# Reshaping a nanobody's interface with a RelE/ParE family toxin

The target is a bacterial RelE/ParE family toxin from a type II toxin-antitoxin system: MAYKIEWDIRAYRELKEINNKDAVRILNAVNKLYKQPYVSGEPLEGKFKGKYRMRVGDYRVIYWVKEDEKTVYIISVGHRKDIYR

The starting binder is a nanobody (VHH): EVQLVESGGGLVEAGGSLRLSCVASGLTHLLLVMAWFRQVPGQEREFVSHIILKLGKTYYADSVKGRFTISRDNAKNAMYLQMNELKPDDTAVYYCAAVFEIEDNMRLPENYDFWGQGTQVTVSS

Co-folded model of the target and the binder:
């Protein structure tokens, strides 16, 4: 079962600020969420409960799985020490 | 999974312009790179241009820089090649190509999984 992948405008802007090499790695990794989004990332706790995190080198991708729409929604992309603001 | 259909080819005099279109259908939301290649009979496919769709970053073969412009319209799932200052050496069949994964060298035809049927461009002197 395949999921659509949609980017929040903020996450998209964050991606475009990342150097090309790392942005490409992030894009490739995000594309792989279309099949197994619940397994490919880690569920978050606390104030981010219900969301997932995927690690790509020094970067983290935060996403939400909207099961009723079969959509992975990319919420934010950033360096590991900056992502939880 | 993805079908690509090129259009816009034709006969044009040297110095003229053409705009090629490539329309994608199928699993288009997974496309990360689209490209143009061209081929003269008896020769290998030659890289012309590619675009990283999400980043809008464009890349060109040296032989077409400053004359050709690649662009995209994500709402229409379309990619374009504006070809200006055409030369007889630009005569070829032009192919649209696309892929779900970005590799280190996107100038190589073997790194693209989906291909169109081609559209002929002929530049007369």

The site combines a helical surface of the toxin (Tyr12, Leu15, Lys16, Asn20, Ala23, Val24, Leu27, Asn28, Asn31 and Tyr34) with a stretch of strand from Lys4 to Trp7. The nanobody meets it with its binding loops, CDR1, CDR2 and CDR3. Numbering is sequential along each chain and follows no antibody scheme.

The structures and the effect of every swap are computed predictions, not measurements. Each variant is built on, and compared with, the best design so far, called the template.

## CDR1 and CDR2 across the helices and strand

The first variant is Leu30Arg + Leu55Phe + Tyr59Arg. In CDR1, Leu30 rests against target Tyr34 and forms a backbone hydrogen bond with Asn31. In CDR2, Leu55 lies against target Leu15, Ala23 and Leu27, while Tyr59 grazes Asn20. What is modeled here appears to impair binding severely, and the starting design stays as the template. The variant cannot be placed reliably on the toxin, so contacts cannot show which swap is responsible.

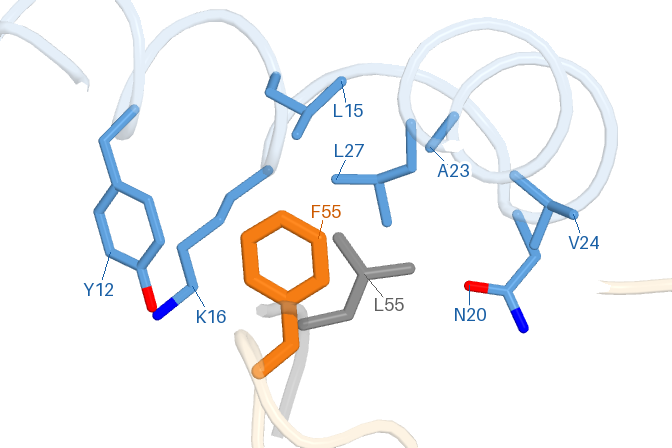
Leu55Phe is shown near target Leu15, Ala23 and Leu27, with the old side chain gray, the new one orange and target residues blue. These views use one predicted model apiece and draw its polar contacts as dashes; the text counts only contacts that most of the models share.

Lys54Met changes a CDR2 residue that touches target Tyr12 and Leu27 and has a backbone hydrogen bond with Tyr12. Once this swap is made, the binder is predicted to grip the target more tightly, and the variant becomes the template. Met54 keeps those contacts and adds target Trp7. Methionine is long and flexible like lysine but uncharged, which probably suits this aromatic and aliphatic patch. CDR1 also adjusts: binder His29 gains contact with target Asn31 and Tyr34, while Leu30 leaves Tyr34.

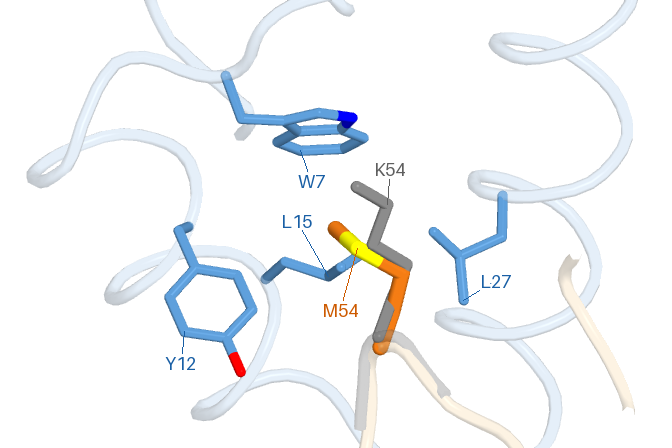
Lys54Met is shown with target Trp7, Tyr12, Leu15 and Leu27.

Next comes His29Ser + Lys57Ile + Val99Ala. His29 sits against target Asn31 and Tyr34, Lys57 in CDR2 meets Asn20, and Val99 in CDR3 has no lasting contact with the toxin. The predicted verdict on binding is an improvement, and all three swaps enter the template. Ser29 hydrogen-bonds to the backbone of target Ile5, Ile57 still meets Asn20, Ala99 stays clear, and binder Leu30 returns to Tyr34. A small hydroxyl side chain fastening onto the strand is a plausible explanation, although the credit cannot be divided among the swaps.

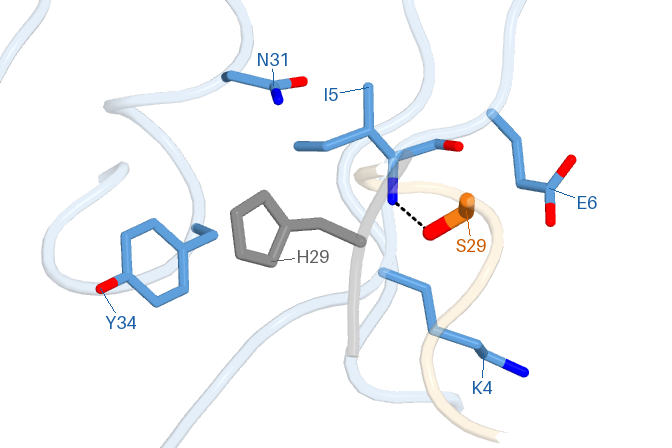
His29Ser is shown with target Lys4, Ile5, Asn31 and Tyr34.

Ser29Thr + Leu32Ile + Ile57Leu alters the serine bonded to target Ile5, the isoleucine beside Asn20, and a CDR1 leucine nestled against target Leu27, Asn28 and Asn31. The modeled interaction suffers, so the template is unchanged. Ile32 and Leu57 keep their predecessors' partners, but Thr29 loses the hydrogen bond and only brushes target Lys4, Ile5 and Asn31. That loss may account for the decline, though the altered shapes at 32 and 57 could also contribute.

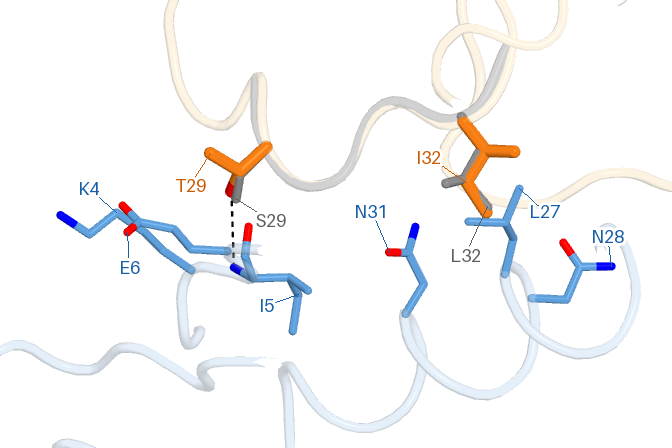
Leu32Ile and Ser29Thr are shown with target Lys4, Ile5, Leu27, Asn28 and Asn31.

## The helix face at Asn28 and Asn31

Glu101Pro replaces a CDR3 residue that only skims target Asn28. This variant is predicted to be a far worse binder than the template and is set aside. Pro101 actually sits more snugly against Asn28, so the contacts do not explain the result. Proline restricts the backbone and removes its amide hydrogen, which might strain a loop whose neighboring Phe100 and Ile102 make backbone hydrogen bonds with the toxin.

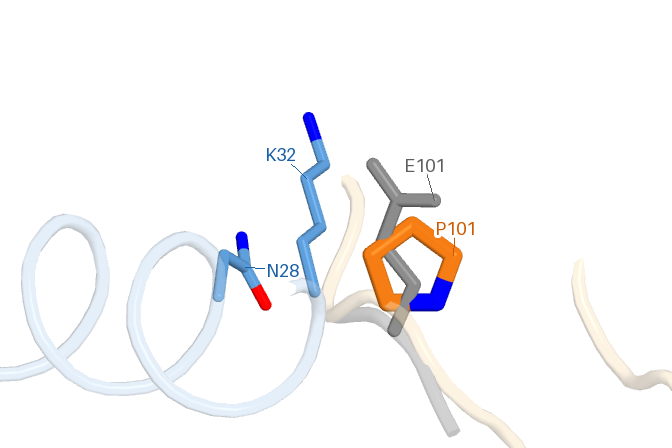
Glu101Pro is shown with target Asn28 and Lys32.

Leu30Arg + Leu32Gly exchanges two CDR1 leucines, the first engaging target Asn31 and Tyr34, the second Leu27, Asn28 and Asn31. Should the binder carry this pair, its predicted affinity falls sharply, and neither swap is kept. Arg30 lies against Tyr34 and hydrogen-bonds to it, and binder Glu101 gains a salt bridge with target Lys32. However, Gly32 scarcely reaches Asn31, and binder positions 30 and 100 lose their backbone hydrogen bonds to that residue. The new polar contacts apparently cannot make up for a looser seat on the helix.

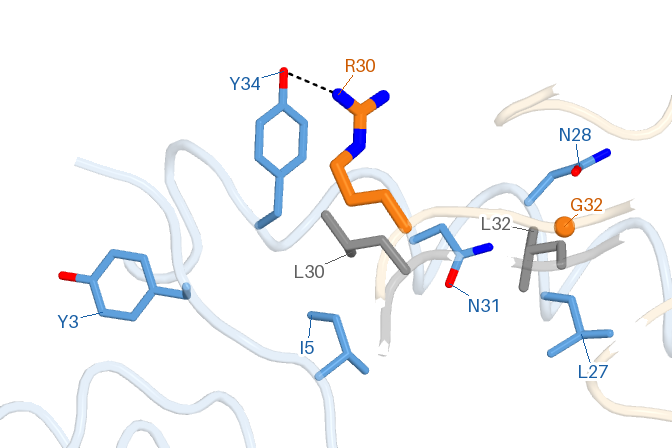
Leu30Arg and Leu32Gly are shown with target Leu27, Asn28, Asn31 and Tyr34.

## The nonpolar patch around Leu27

Leu55Glu puts an acid in place of the leucine touching target Leu15, Ala23 and Leu27. As modeled, the swap appears to impair binding greatly, and the template keeps Leu55. Glu55 makes only glancing contact with those residues and with target Lys16. A carboxylate is costly to remove from water, and this nonpolar surface probably offers little in return.

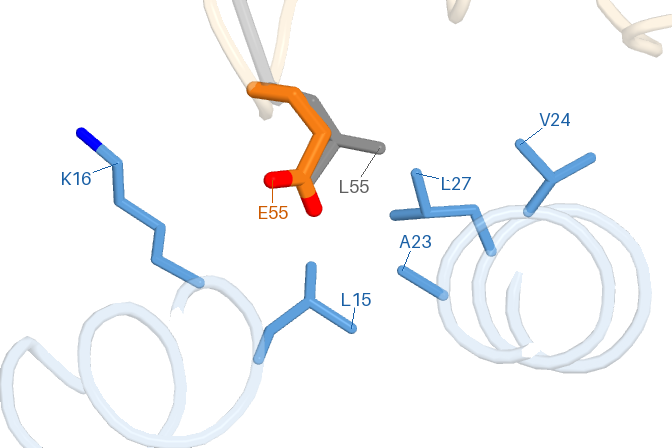
Leu55Glu is shown with target Leu15, Lys16, Ala23 and Leu27.

Met54Ile changes a residue that, in the current template, touches target Trp7, Tyr12, Leu15 and Leu27 and has a backbone hydrogen bond with Tyr12. Once it is made, the binder is expected to hold the target more loosely, so Met54 stays. Ile54 retains contact with Trp7, Tyr12 and Leu27 but loses Leu15 and the hydrogen bond. Being nonpolar seems insufficient here, as a shorter chain that branches beside the backbone may fit less readily.

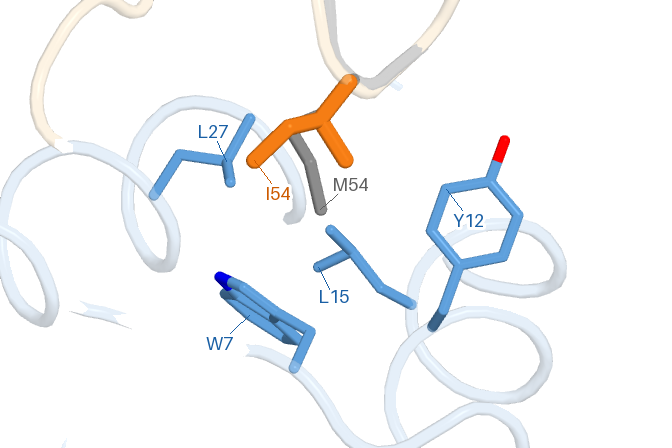
Met54Ile is shown with target Trp7, Tyr12, Leu15 and Leu27.

Leu32Trp + Ile102Phe introduces two aromatic side chains. Leu32 contacts target Leu27, Asn28 and Asn31, while Ile102 in CDR3 leans on target Val24 and has a backbone hydrogen bond with Asn28. The computed verdict is much weaker binding, and the template stands. No dependable binding arrangement emerges. Crowding against the helix is a reasonable guess, but neither ring is tested alone.

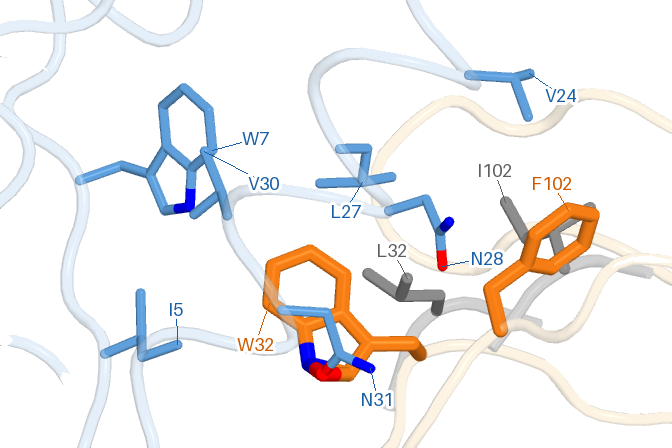
Leu32Trp and Ile102Phe are shown with target Val24, Leu27, Asn28 and Asn31.

## CDR3 and the neighboring loops

In Ser29Pro + Leu30Ala + Ile102Val, the outgoing serine bonds to target Ile5, the leucine engages Asn31 and Tyr34, and the isoleucine meets Val24 and Asn28. The predicted interaction suffers, and the variant is dropped. Pro29 touches Tyr34 but has no hydroxyl to offer Ile5. Ala30 keeps the backbone bond to Asn31 while losing Tyr34, and Val102 preserves the isoleucine's contacts. This points tentatively to CDR1, without singling out either swap there.

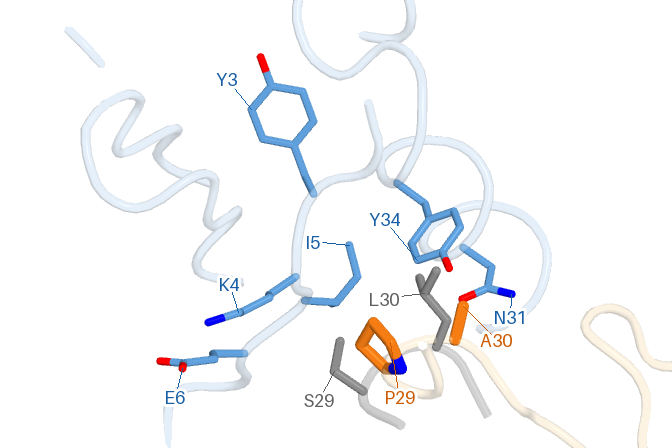
Leu30Ala and Ser29Pro are shown with target Ile5, Asn31 and Tyr34.

Leu30Asn + Met54Leu + Phe100Glu spans all three loops. Leu30 and Phe100 have backbone hydrogen bonds with target Asn31, Leu30 also touches Tyr34, and Met54 occupies the patch around Tyr12. Against this target, the variant is modeled as a far poorer binder than the template and is not adopted. The backbone bonds survive, as do the other contacts, except that Leu54 does not reach target Leu15. So small a difference hardly explains the size of the decline. Making positions 30 and 100 polar may disturb how the loops support themselves.

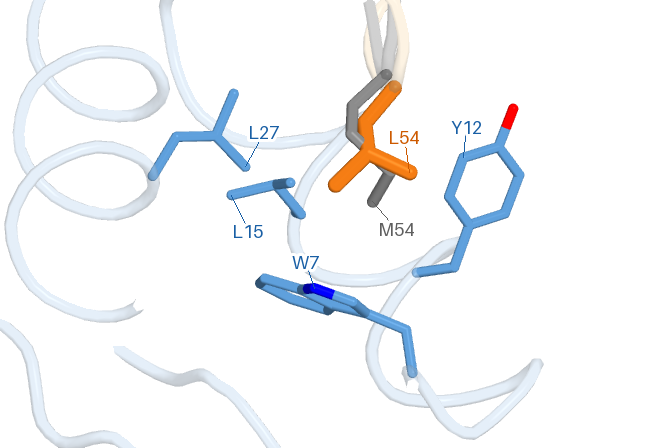
Met54Leu is shown with target Trp7, Tyr12, Leu15 and Leu27.

Glu103Lys + Pro109Val changes two CDR3 residues that have no persistent contact with the toxin. Should the binder carry both, its affinity is expected to rise, and this variant becomes the template. Neither Lys103 nor Val109 settles against the target, so direct contacts do not explain the gain. The charge reversal, a change in loop flexibility, or both could act indirectly.

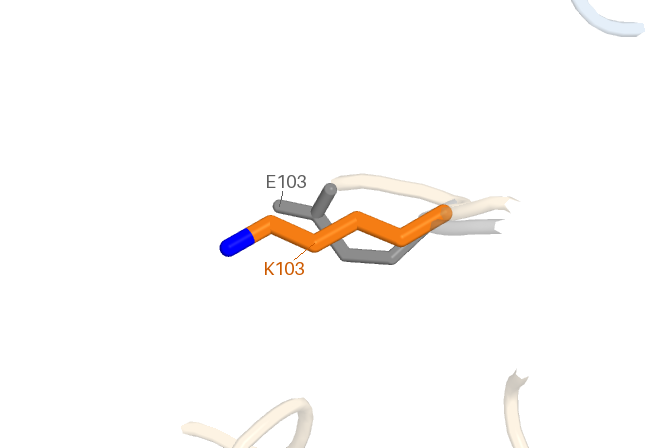
Glu103Lys is shown with no target residue near enough to be drawn.

## CDR1 between strand and helix

Leu30Phe enlarges a residue that now touches target Ile5 as well as Tyr34, alongside its backbone hydrogen bond with Asn31. The modeled swap appears to weaken binding, and Leu30 is retained. Phe30 keeps all of these contacts and adds target Lys4, so no lost partner accounts for the result. A flat, rigid ring may simply fit less comfortably than leucine.

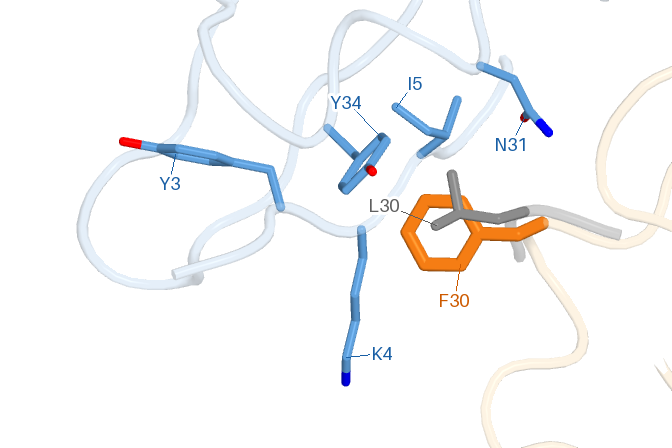
Leu30Phe is shown with target Lys4, Ile5, Asn31 and Tyr34.

Leu32Asp + Ile57Val + Glu101Tyr replaces the leucine against target Leu27, Asn28 and Asn31, the isoleucine at Asn20, and the glutamate skimming Asn28. Once these swaps are made, the predicted grip is far looser than the template's, and none is carried forward. The binder's position on the toxin becomes uncertain. A short, charged aspartate facing target Leu27 is a plausible cause, but the other swaps cannot be excluded.

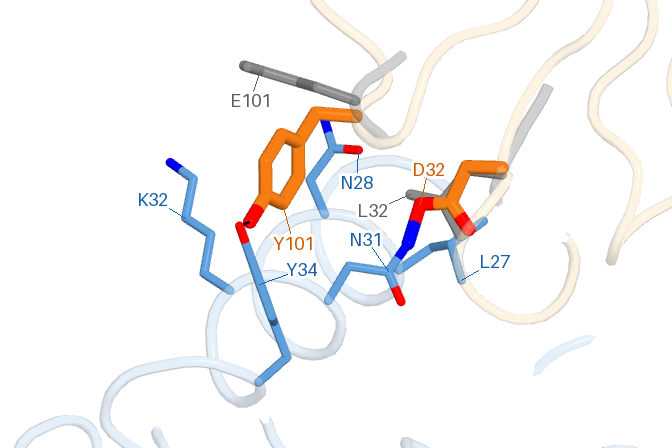
Leu32Asp and Glu101Tyr are shown with target Leu27, Asn28, Asn31 and Lys32.

Leu30Asn now appears alone, placing an amide where leucine engages target Ile5, Asn31 and Tyr34. The predicted verdict is worse binding, leaving the template as it is. Asn30 hydrogen-bonds to the backbone of target Tyr3 and Ile5, touches Lys4 and Ile5, and keeps its backbone bond with Asn31. The binder's own Leu27 also meets target Lys4. However, position 30 loses Tyr34 and binder Leu32 loses Asn28, suggesting that CDR1 gains on the strand at too great a cost on the helix.

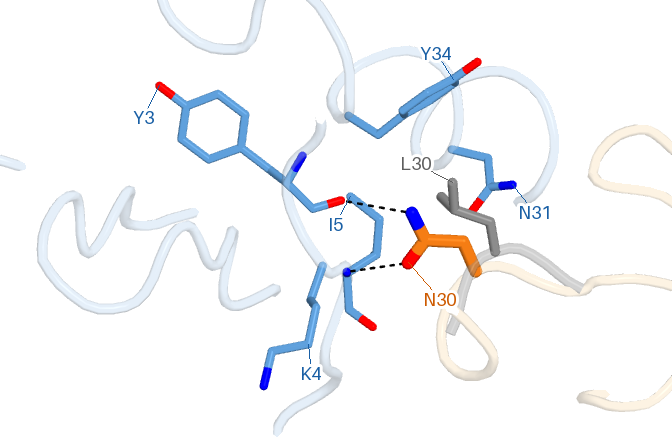
Leu30Asn is shown with target Tyr3, Lys4, Ile5, Asn31 and Tyr34.

Leu32Val shortens the side chain lying against target Leu27, Asn28 and Asn31. The computed interaction suffers badly, and the template keeps its leucine. Val32 loses Leu27 and only grazes the two asparagines. Because valine is also nonpolar, the likely problem is reach and shape.

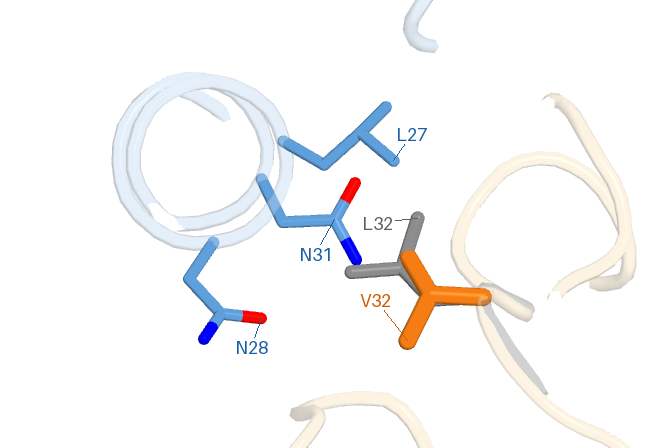
Leu32Val is shown with target Leu27, Asn28 and Asn31.

Leu32Arg brings a long, charged side chain to the same spot beside target Leu27, Asn28 and Asn31. This variant is predicted to be a worse binder than the template and is not kept. Arg32 touches Leu27 and Asn31 and hydrogen-bonds to the latter, but loses Asn28. Binder Leu30 also settles against target Asn31, and Ile102 against target Leu27. Arginine's hydrocarbon stem may supply the reach that valine lacks, softening the decline, while its charged tip is probably harder to accommodate.

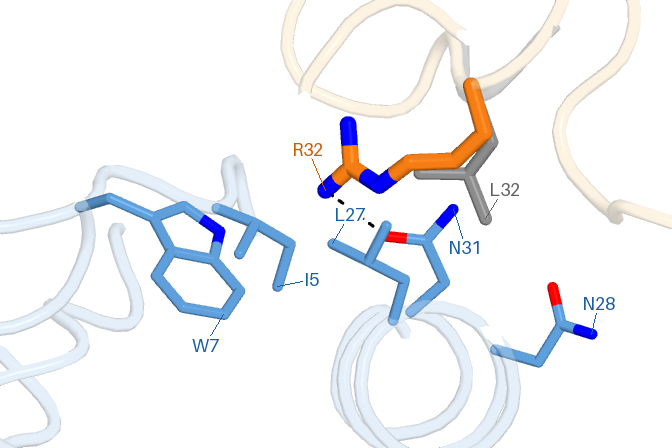
Leu32Arg is shown with target Ile5, Trp7, Leu27, Asn28 and Asn31.

## The whole interface

The best design overall carries His29Ser + Lys54Met + Lys57Ile + Val99Ala + Glu103Lys + Pro109Val. It is predicted to bind far better than the starting nanobody, and its interface is modeled with confidence.

Its sequence is: EVQLVESGGGLVEAGGSLRLSCVASGLTSLLLVMAWFRQVPGQEREFVSHIILMLGITYYADSVKGRFTISRDNAKNAMYLQMNELKPDDTAVYYCAAAFEIKDNMRLVENYDFWGQGTQVTVSS

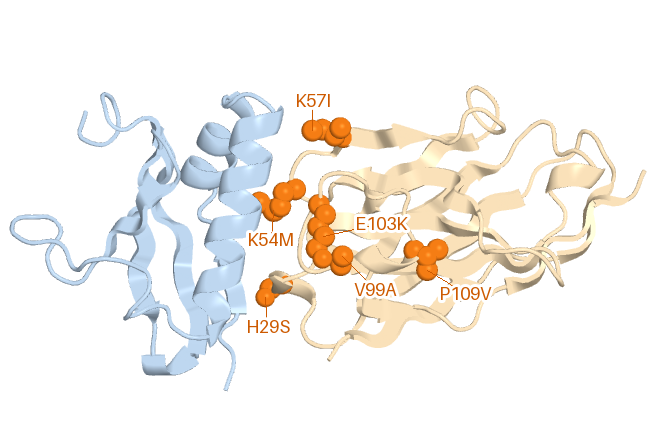
The final complex is shown with the target pale blue, the binder pale orange and the side chains that differ from the start as orange spheres.

The predictions favor a binder that covers this toxin's helical surface with nonpolar side chains of well-matched length. Binder Leu32 reaches target Leu27, Asn28 and Asn31, flexible Met54 fits against Trp7, Tyr12 and Leu27, and Leu55 covers Leu15, Ala23 and Leu27. At binder position 30, leucine links target Ile5 and Tyr34 and is preferred to both phenylalanine and asparagine.

Around this core, the favored design keeps backbone hydrogen bonds from Leu30 and Phe100 to target Asn31, from Met54 to Tyr12, and from Ile102 to Asn28. It also has a small serine at 29 bonded to the target strand, Ile57 beside target Asn20, and Ala99, Lys103 and Val109 out of steady contact, though these five are supported only in combinations.

The predictions argue against shortening position 32, placing charge at 32, lysine or isoleucine at 54, an acid at 55, proline at 101, and large rings at 32 and 102 together. Extra contacts alone are a poor guide, since several variants gain hydrogen bonds yet are predicted to bind more weakly as they give up part of their fit on the helix.